Side-chain changes in a nanobody designed against a Cellvibrionaceae histidine kinase

The target was a histidine kinase from Cellvibrionaceae, possibly a single domain of it: MTSSVDAETLTMLKDVMEDDFDTLITTYVDDVVARIPRLKAALGSQNFEDLRHCAHSLKGSSSNLGALPLADLCMQVETLAKEMCVEGVEPLLTQIETEFHQVKAQLEAF

The starting nanobody, numbered sequentially rather than by an antibody scheme, was: EVQLVESGGGLVQAGGSLRLSCVASGIISEDGLMAWYRQPPGNERDWVATIMAGIKIYADSVKGRFTVSRDNAKNTLYLQMNSLEPEDTATYYCWDHENSIWGQGTLVTVSS

All structures and effects of sequence changes described here were computed, not measured.

The first candidate carried L33->M in CDR1. The leucine had rested against target L13, while its backbone formed a hydrogen bond with target N64. Predicted affinity fell. Methionine preserved both interactions and also packed against target L24 and N64, although binder I57 lost touch with target T23. The wider reach brought no benefit, perhaps because branched leucine fitted this hydrophobic site better than a flexible, unbranched chain.

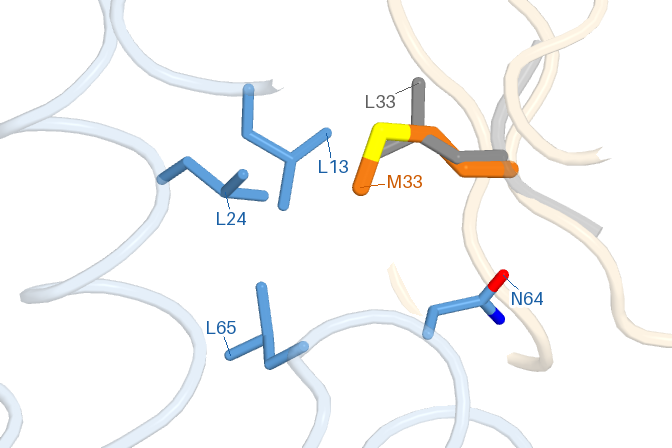
The L33->M change beside target L13, L24, N64 and L65, with the old side chain gray, the new one orange and target residues blue. Each close-up shows one of several predicted models, with close polar atoms joined by dashes; the text follows the consensus of the predictions, so the two can differ.

The next candidate, L33->G, removed the side chain that lay on target L13. This was predicted to be severely damaging, and the nanobody could no longer be placed reliably on the target. Glycine probably left a hydrophobic gap and loosened the backbone that bonded to target N64.

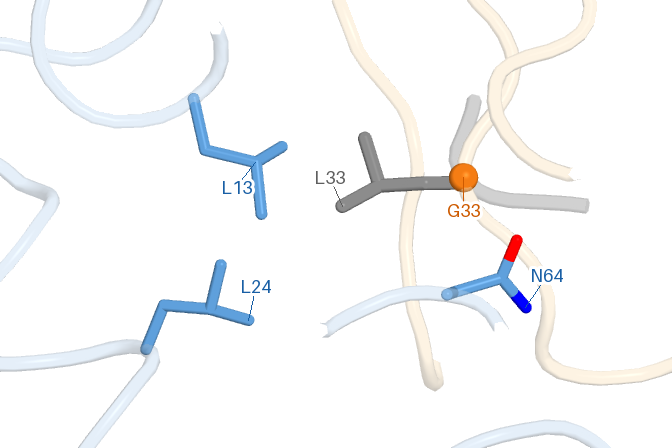
The L33->G change with target L13, L24 and N64.

L33->N was then combined with A53->T in CDR2, where the alanine had sat against target G60 and S61. Predicted affinity fell steeply, and no dependable binding geometry emerged. Asparagine may have been too polar for the site beside target L13, or threonine too bulky for the close approach to the target helix. The two effects could not be separated.

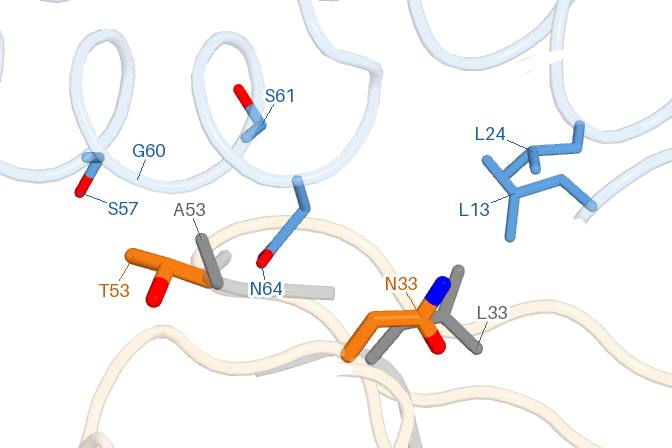
The L33->N and A53->T changes with target L13, L24, S57, G60, S61 and N64.

T50->I replaced a CDR2 threonine that only grazed target M17. The change was predicted to be damaging. Isoleucine packed against M17 and binder D31 settled onto target H56, while binder I57 lost its contact with target T23. The contacts did not clearly explain the decline, since isoleucine and methionine would ordinarily be compatible partners.

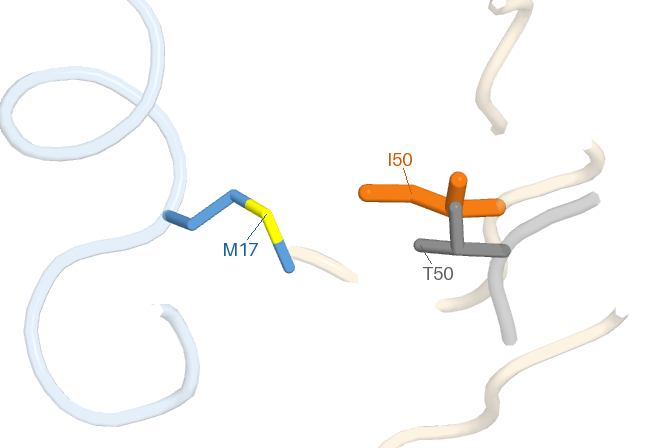
The T50->I change with target M17.

In CDR1, binder D31 formed hydrogen bonds to target H56 and, through its backbone, to target N64. With D31->Y, predicted affinity fell. Tyrosine maintained both bonds and added packing against target H56 and G60. A hydrogen bond to the histidine thus appeared insufficient, and the lost negative charge or the ring's bulk may have mattered more.

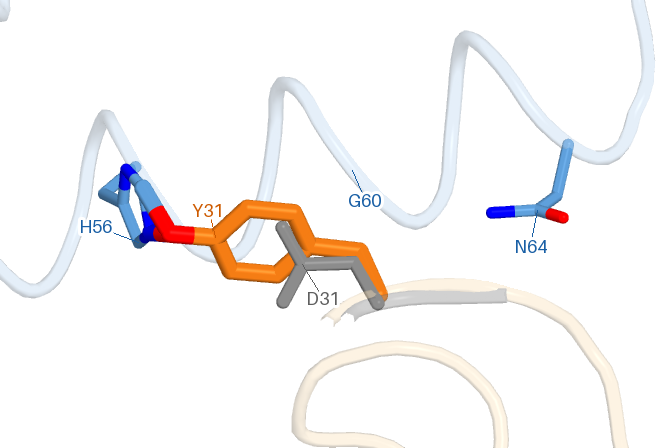
The binder's D31->Y change with target H56, G60 and N64.

D31->E lengthened the binder side chain bonded to target H56 while retaining its charge. It was predicted to be tolerated, and the parent sequence stayed as it was. Glutamate packed against H56 instead of hydrogen bonding to it and kept the backbone bond to target N64, while binder A53 lost contact with target G60. This suggested that an acidic group counted for more than that particular side-chain bond.

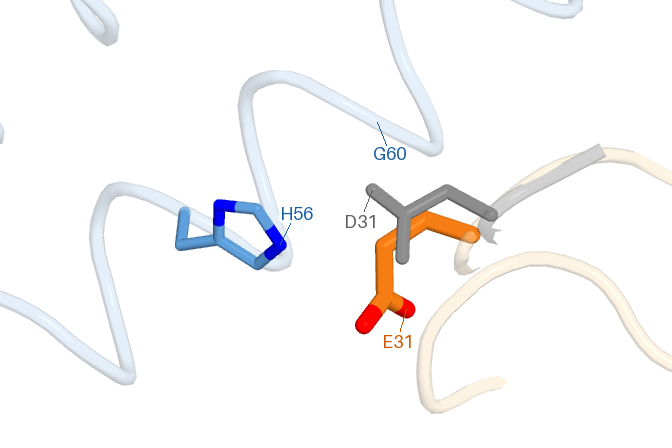
The binder's D31->E change with target H56 and G60.

A further candidate, D31->R, reversed the binder's charge opposite target H56. Predicted affinity fell sharply, and the placement of the nanobody became uncertain. A long, positive side chain was plausibly a poor partner for a histidine, which can itself carry positive charge.

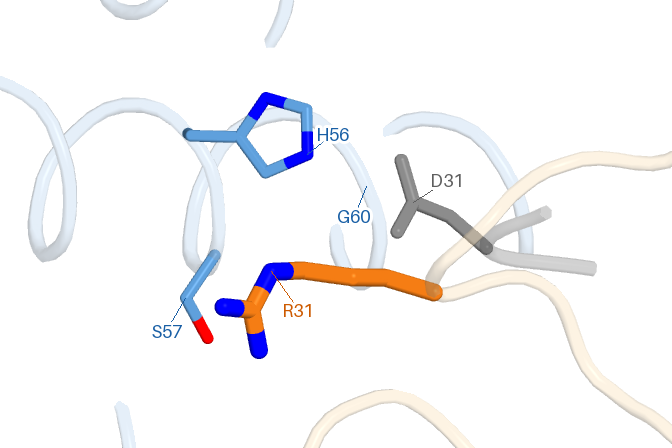
The binder's D31->R change with target H56, S57 and G60.

In CDR3, H97->K replaced a histidine that packed against target L13. Predicted affinity rose, and this candidate became the parent sequence. Lysine lay against target M12 and N64 as well as L13. No salt bridge appeared, so the benefit probably came from its long hydrocarbon stem covering more of the nonpolar surface.

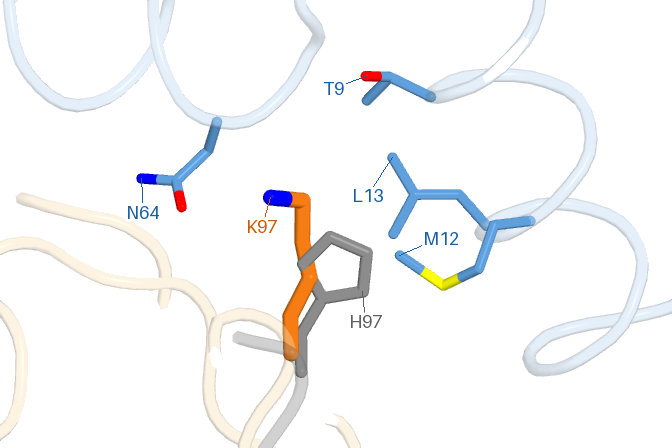
The H97->K change with target T9, M12, L13 and N64.

K97->W exchanged that lysine, with its contacts to target M12, L13 and N64, for a large aromatic residue. Predicted affinity held level, and lysine was retained. Tryptophan covered M12 and L13 and formed a hydrogen bond to the backbone of N64. Binder L33 regained packing against target L13, whereas binder W95 lost contact with target M12. Position 97 apparently did not need a positive charge.

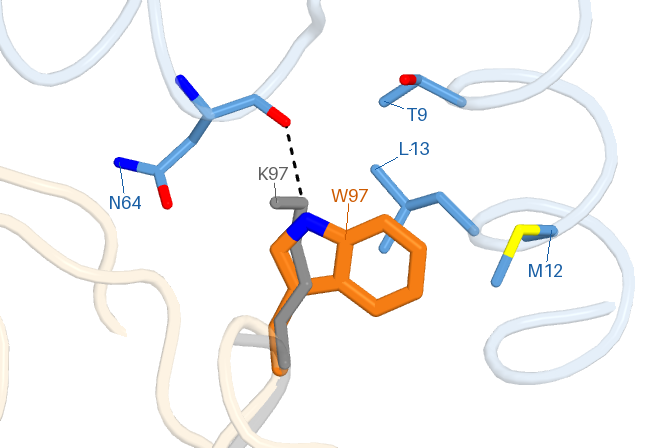
The K97->W change with target T9, M12, L13 and N64.

I55->T altered a CDR2 isoleucine that packed against target Y28 and the target's own D31. The change was predicted to be strongly damaging. Threonine merely brushed target T27, D31, R35 and S61. Binder A53 lost contact with S61, and framework residue W47 picked up target M17 and T23. The smaller, more polar side chain probably could not supply the hydrophobic surface needed beside the tyrosine ring.

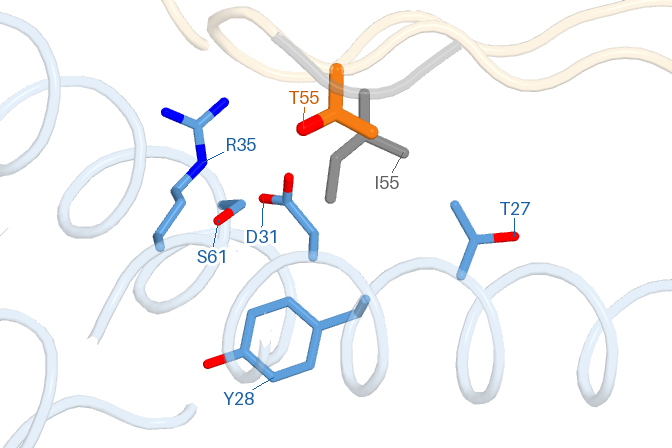
The I55->T change with target T27, Y28, D31, R35 and S61.

Another candidate paired I57->Y in CDR2 with W95->F in CDR3. The isoleucine had lain on target L24 and T27, and the tryptophan on target M12 and V16. A large fall in predicted affinity followed, with no trustworthy model of the complex. Tyrosine may have crowded one site, or phenylalanine underfilled the other, but neither change was examined alone.

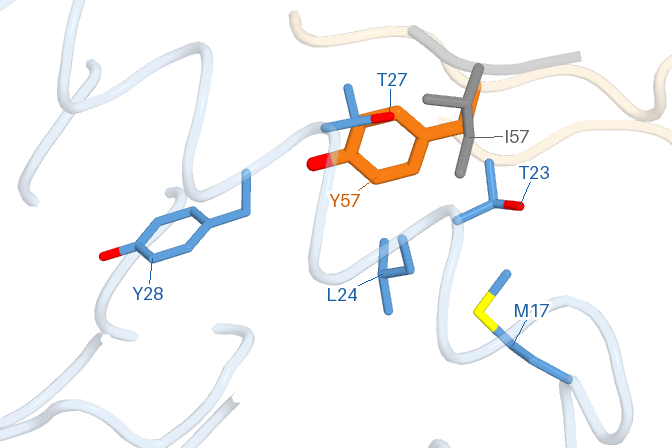
The I57->Y change with target M17, T23, L24, T27 and Y28.

G32->S added a small side chain to a CDR1 position that had only faint contact with target N64. The change was predicted to be tolerated but was not carried forward. Serine made the same marginal contact, suggesting room for a small residue with little to gain from its hydroxyl group.

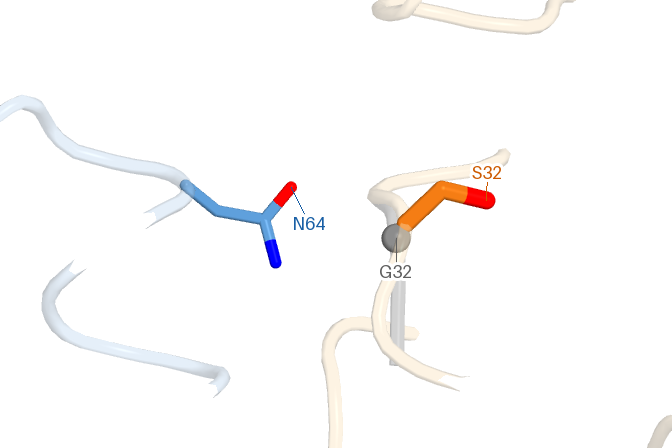
The G32->S change with target N64.

M52->P replaced a CDR2 methionine nestled among target L24, Y28, S61, N64 and L65. Predicted affinity fell greatly, and the model found no convincing way to dock the nanobody. Proline could hardly reach as far between the target helices, and its ring may also have distorted the CDR2 backbone.

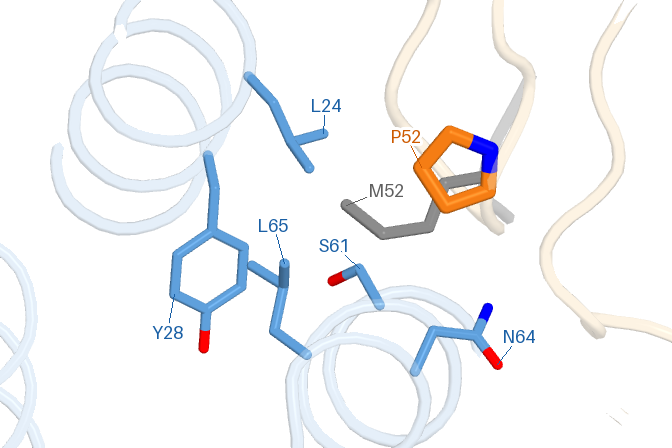
The M52->P change with target L24, Y28, S61, N64 and L65.

G54->D placed an acidic residue at a CDR2 position that had no consistent contact with the target. It was predicted to be highly advantageous and entered the parent sequence alongside K97. Aspartate formed hydrogen bonds with target H53 and S57 and packed against S57. Its short carboxylate side chain probably engaged polar groups that glycine had left unused.

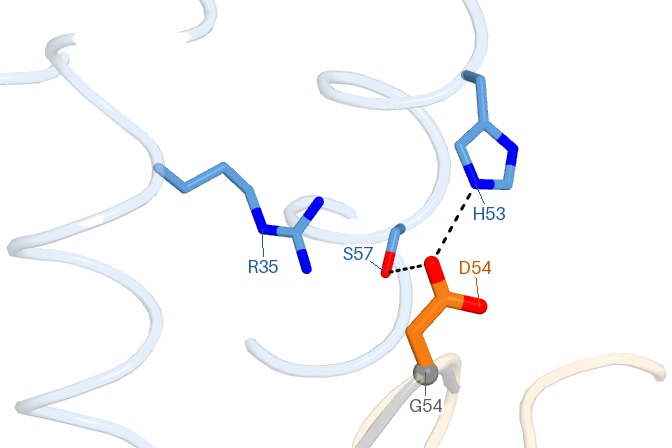
The G54->D change with target R35, H53 and S57.

S100->N changed a CDR3 serine that likewise made no lasting target contact. Predicted affinity was essentially unchanged, and serine was kept. Asparagine only skimmed target M12 and V16. Elsewhere, binder L33 reached target L24, binder K97 bonded to the backbone of target N64, and binder I57 lost target T23. Position 100 seemed too peripheral for this exchange to matter.

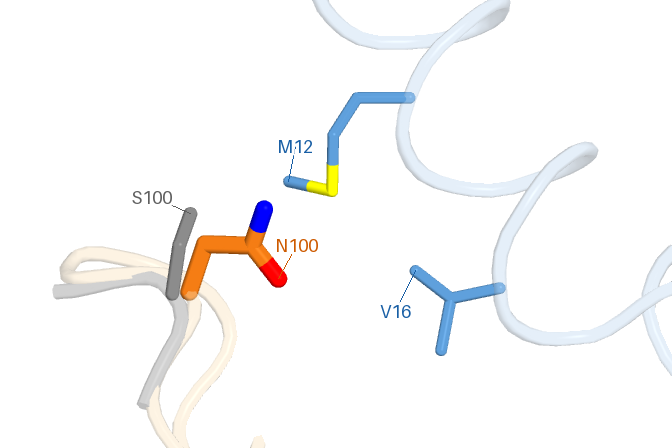
The S100->N change with target M12 and V16.

S29->D in CDR1 was next combined with K97->F. The serine had no regular partner on the target, while the lysine touched target M12, L13 and N64. Predicted affinity rose, and both changes joined the parent sequence. Phenylalanine packed against target T9, M12 and L13, while binder D29 remained out of steady contact. Binder L33 gained packing on L13, and binder W95 gave up M12. The ring plausibly suited this largely nonpolar patch, but a longer-range effect of the added negative charge could not be excluded.

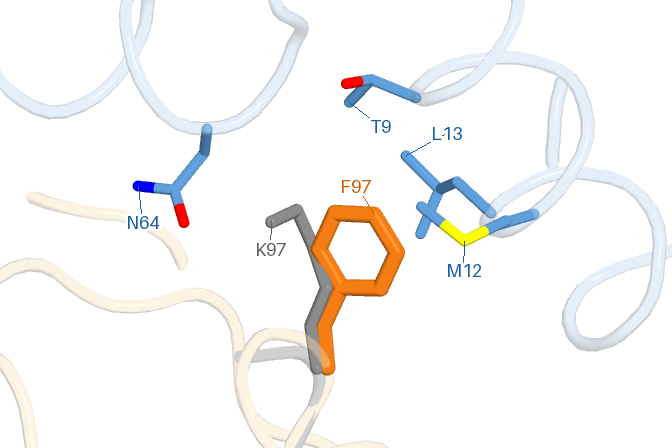
The K97->F change with target T9, M12, L13 and N64.

D31->I replaced the binder aspartate that by now packed against target H56 and G60 in addition to bonding with H56 and N64. This was predicted to be damaging. Isoleucine made no stable target contact. Binder L33 lost its backbone bond to N64, binder A53 its packing on G60, and binder D54 its packing on target S57, although binder F97 gained target V16. The result again pointed to an acidic residue helping to seat this side of the interface.

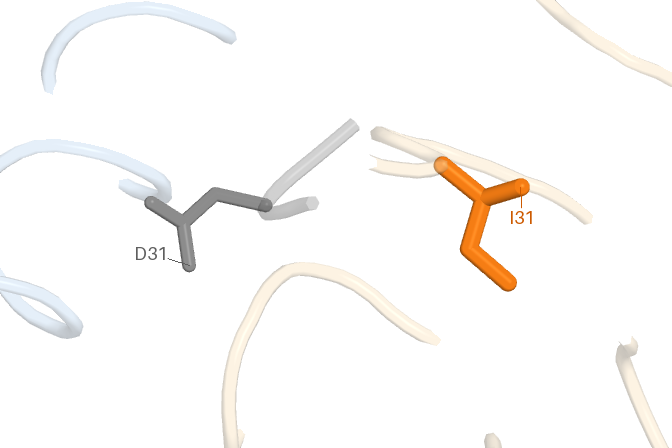
The binder's D31->I change, with the old binder overlaid on the new pose and no target residue near enough to draw.

I57->N substituted a polar amide for the CDR2 isoleucine spanning target T23, L24 and T27. Predicted affinity fell. Asparagine packed against T27 and formed a hydrogen bond with it, but no longer reached T23 or L24. The new bond apparently did not make up for the lost hydrophobic contact.

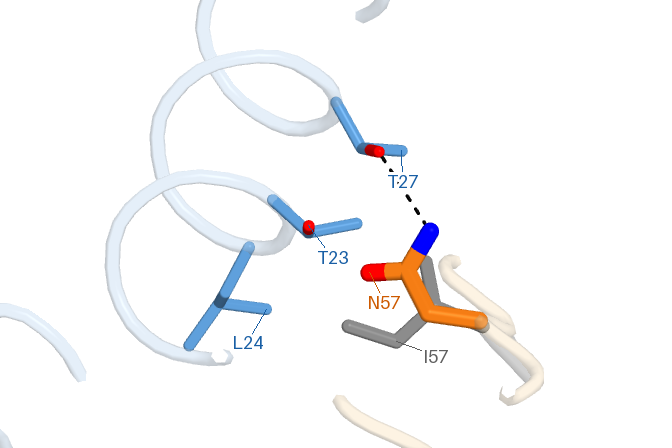
The I57->N change with target T23, L24 and T27.

The best design was therefore the candidate carrying S29->D, G54->D and F97 in place of the original histidine. Its interface was modelled with confidence, and its predicted affinity was far above that of the starting nanobody.

Its sequence was: EVQLVESGGGLVQAGGSLRLSCVASGIIDEDGLMAWYRQPPGNERDWVATIMADIKIYADSVKGRFTVSRDNAKNTLYLQMNSLEPEDTATYYCWDFENSIWGQGTLVTVSS

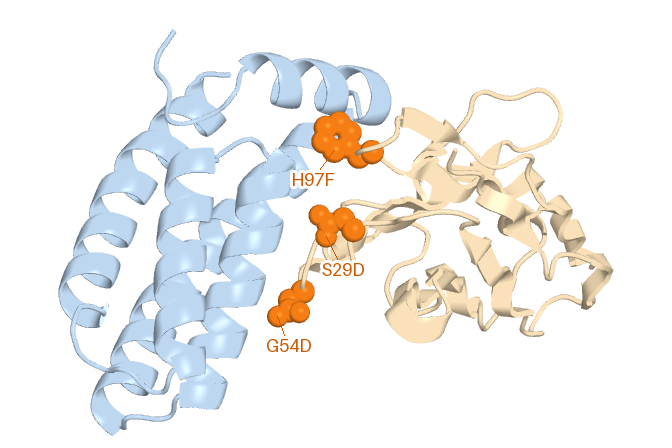
The final complex, with the target pale blue, the nanobody pale orange and side chains that differ from the start shown as orange spheres.

The predictions favored a binder with well-fitted hydrophobic side chains along the target helices. Binder M52 lay among target L24, Y28 and L65, flanked by I55 against target Y28 and I57 against target T23, L24 and T27. Leucine was the best residue tried at binder position 33, beside target L13 and N64. At position 97, lysine, tryptophan and phenylalanine all reached target M12 and L13, with phenylalanine present in the best design. Binder W95, Y37 and W102 covered target V16, W47 lay against target D20, and A53 sat close to target G60 and S61, although none of these was varied alone.

On the polar side of the site, the predictions favored acidic residues: aspartate or glutamate at binder position 31, facing target H56, and aspartate at position 54, facing target S57 and H53. In the final model, D54 retained its bond to S57 but not to H53, binder E30 also bonded to H56, and the backbones of binder D31 and L33 held target N64.

The predictions argued against basic, aromatic or aliphatic replacements at binder position 31, smaller polar residues at 55 and 57, proline at 52, glycine or methionine at 33, and isoleucine at 50. Additional contacts alone did not ensure a rise in predicted affinity. The largest gain came from giving an unused position a side chain that complemented the target's nearby polar groups.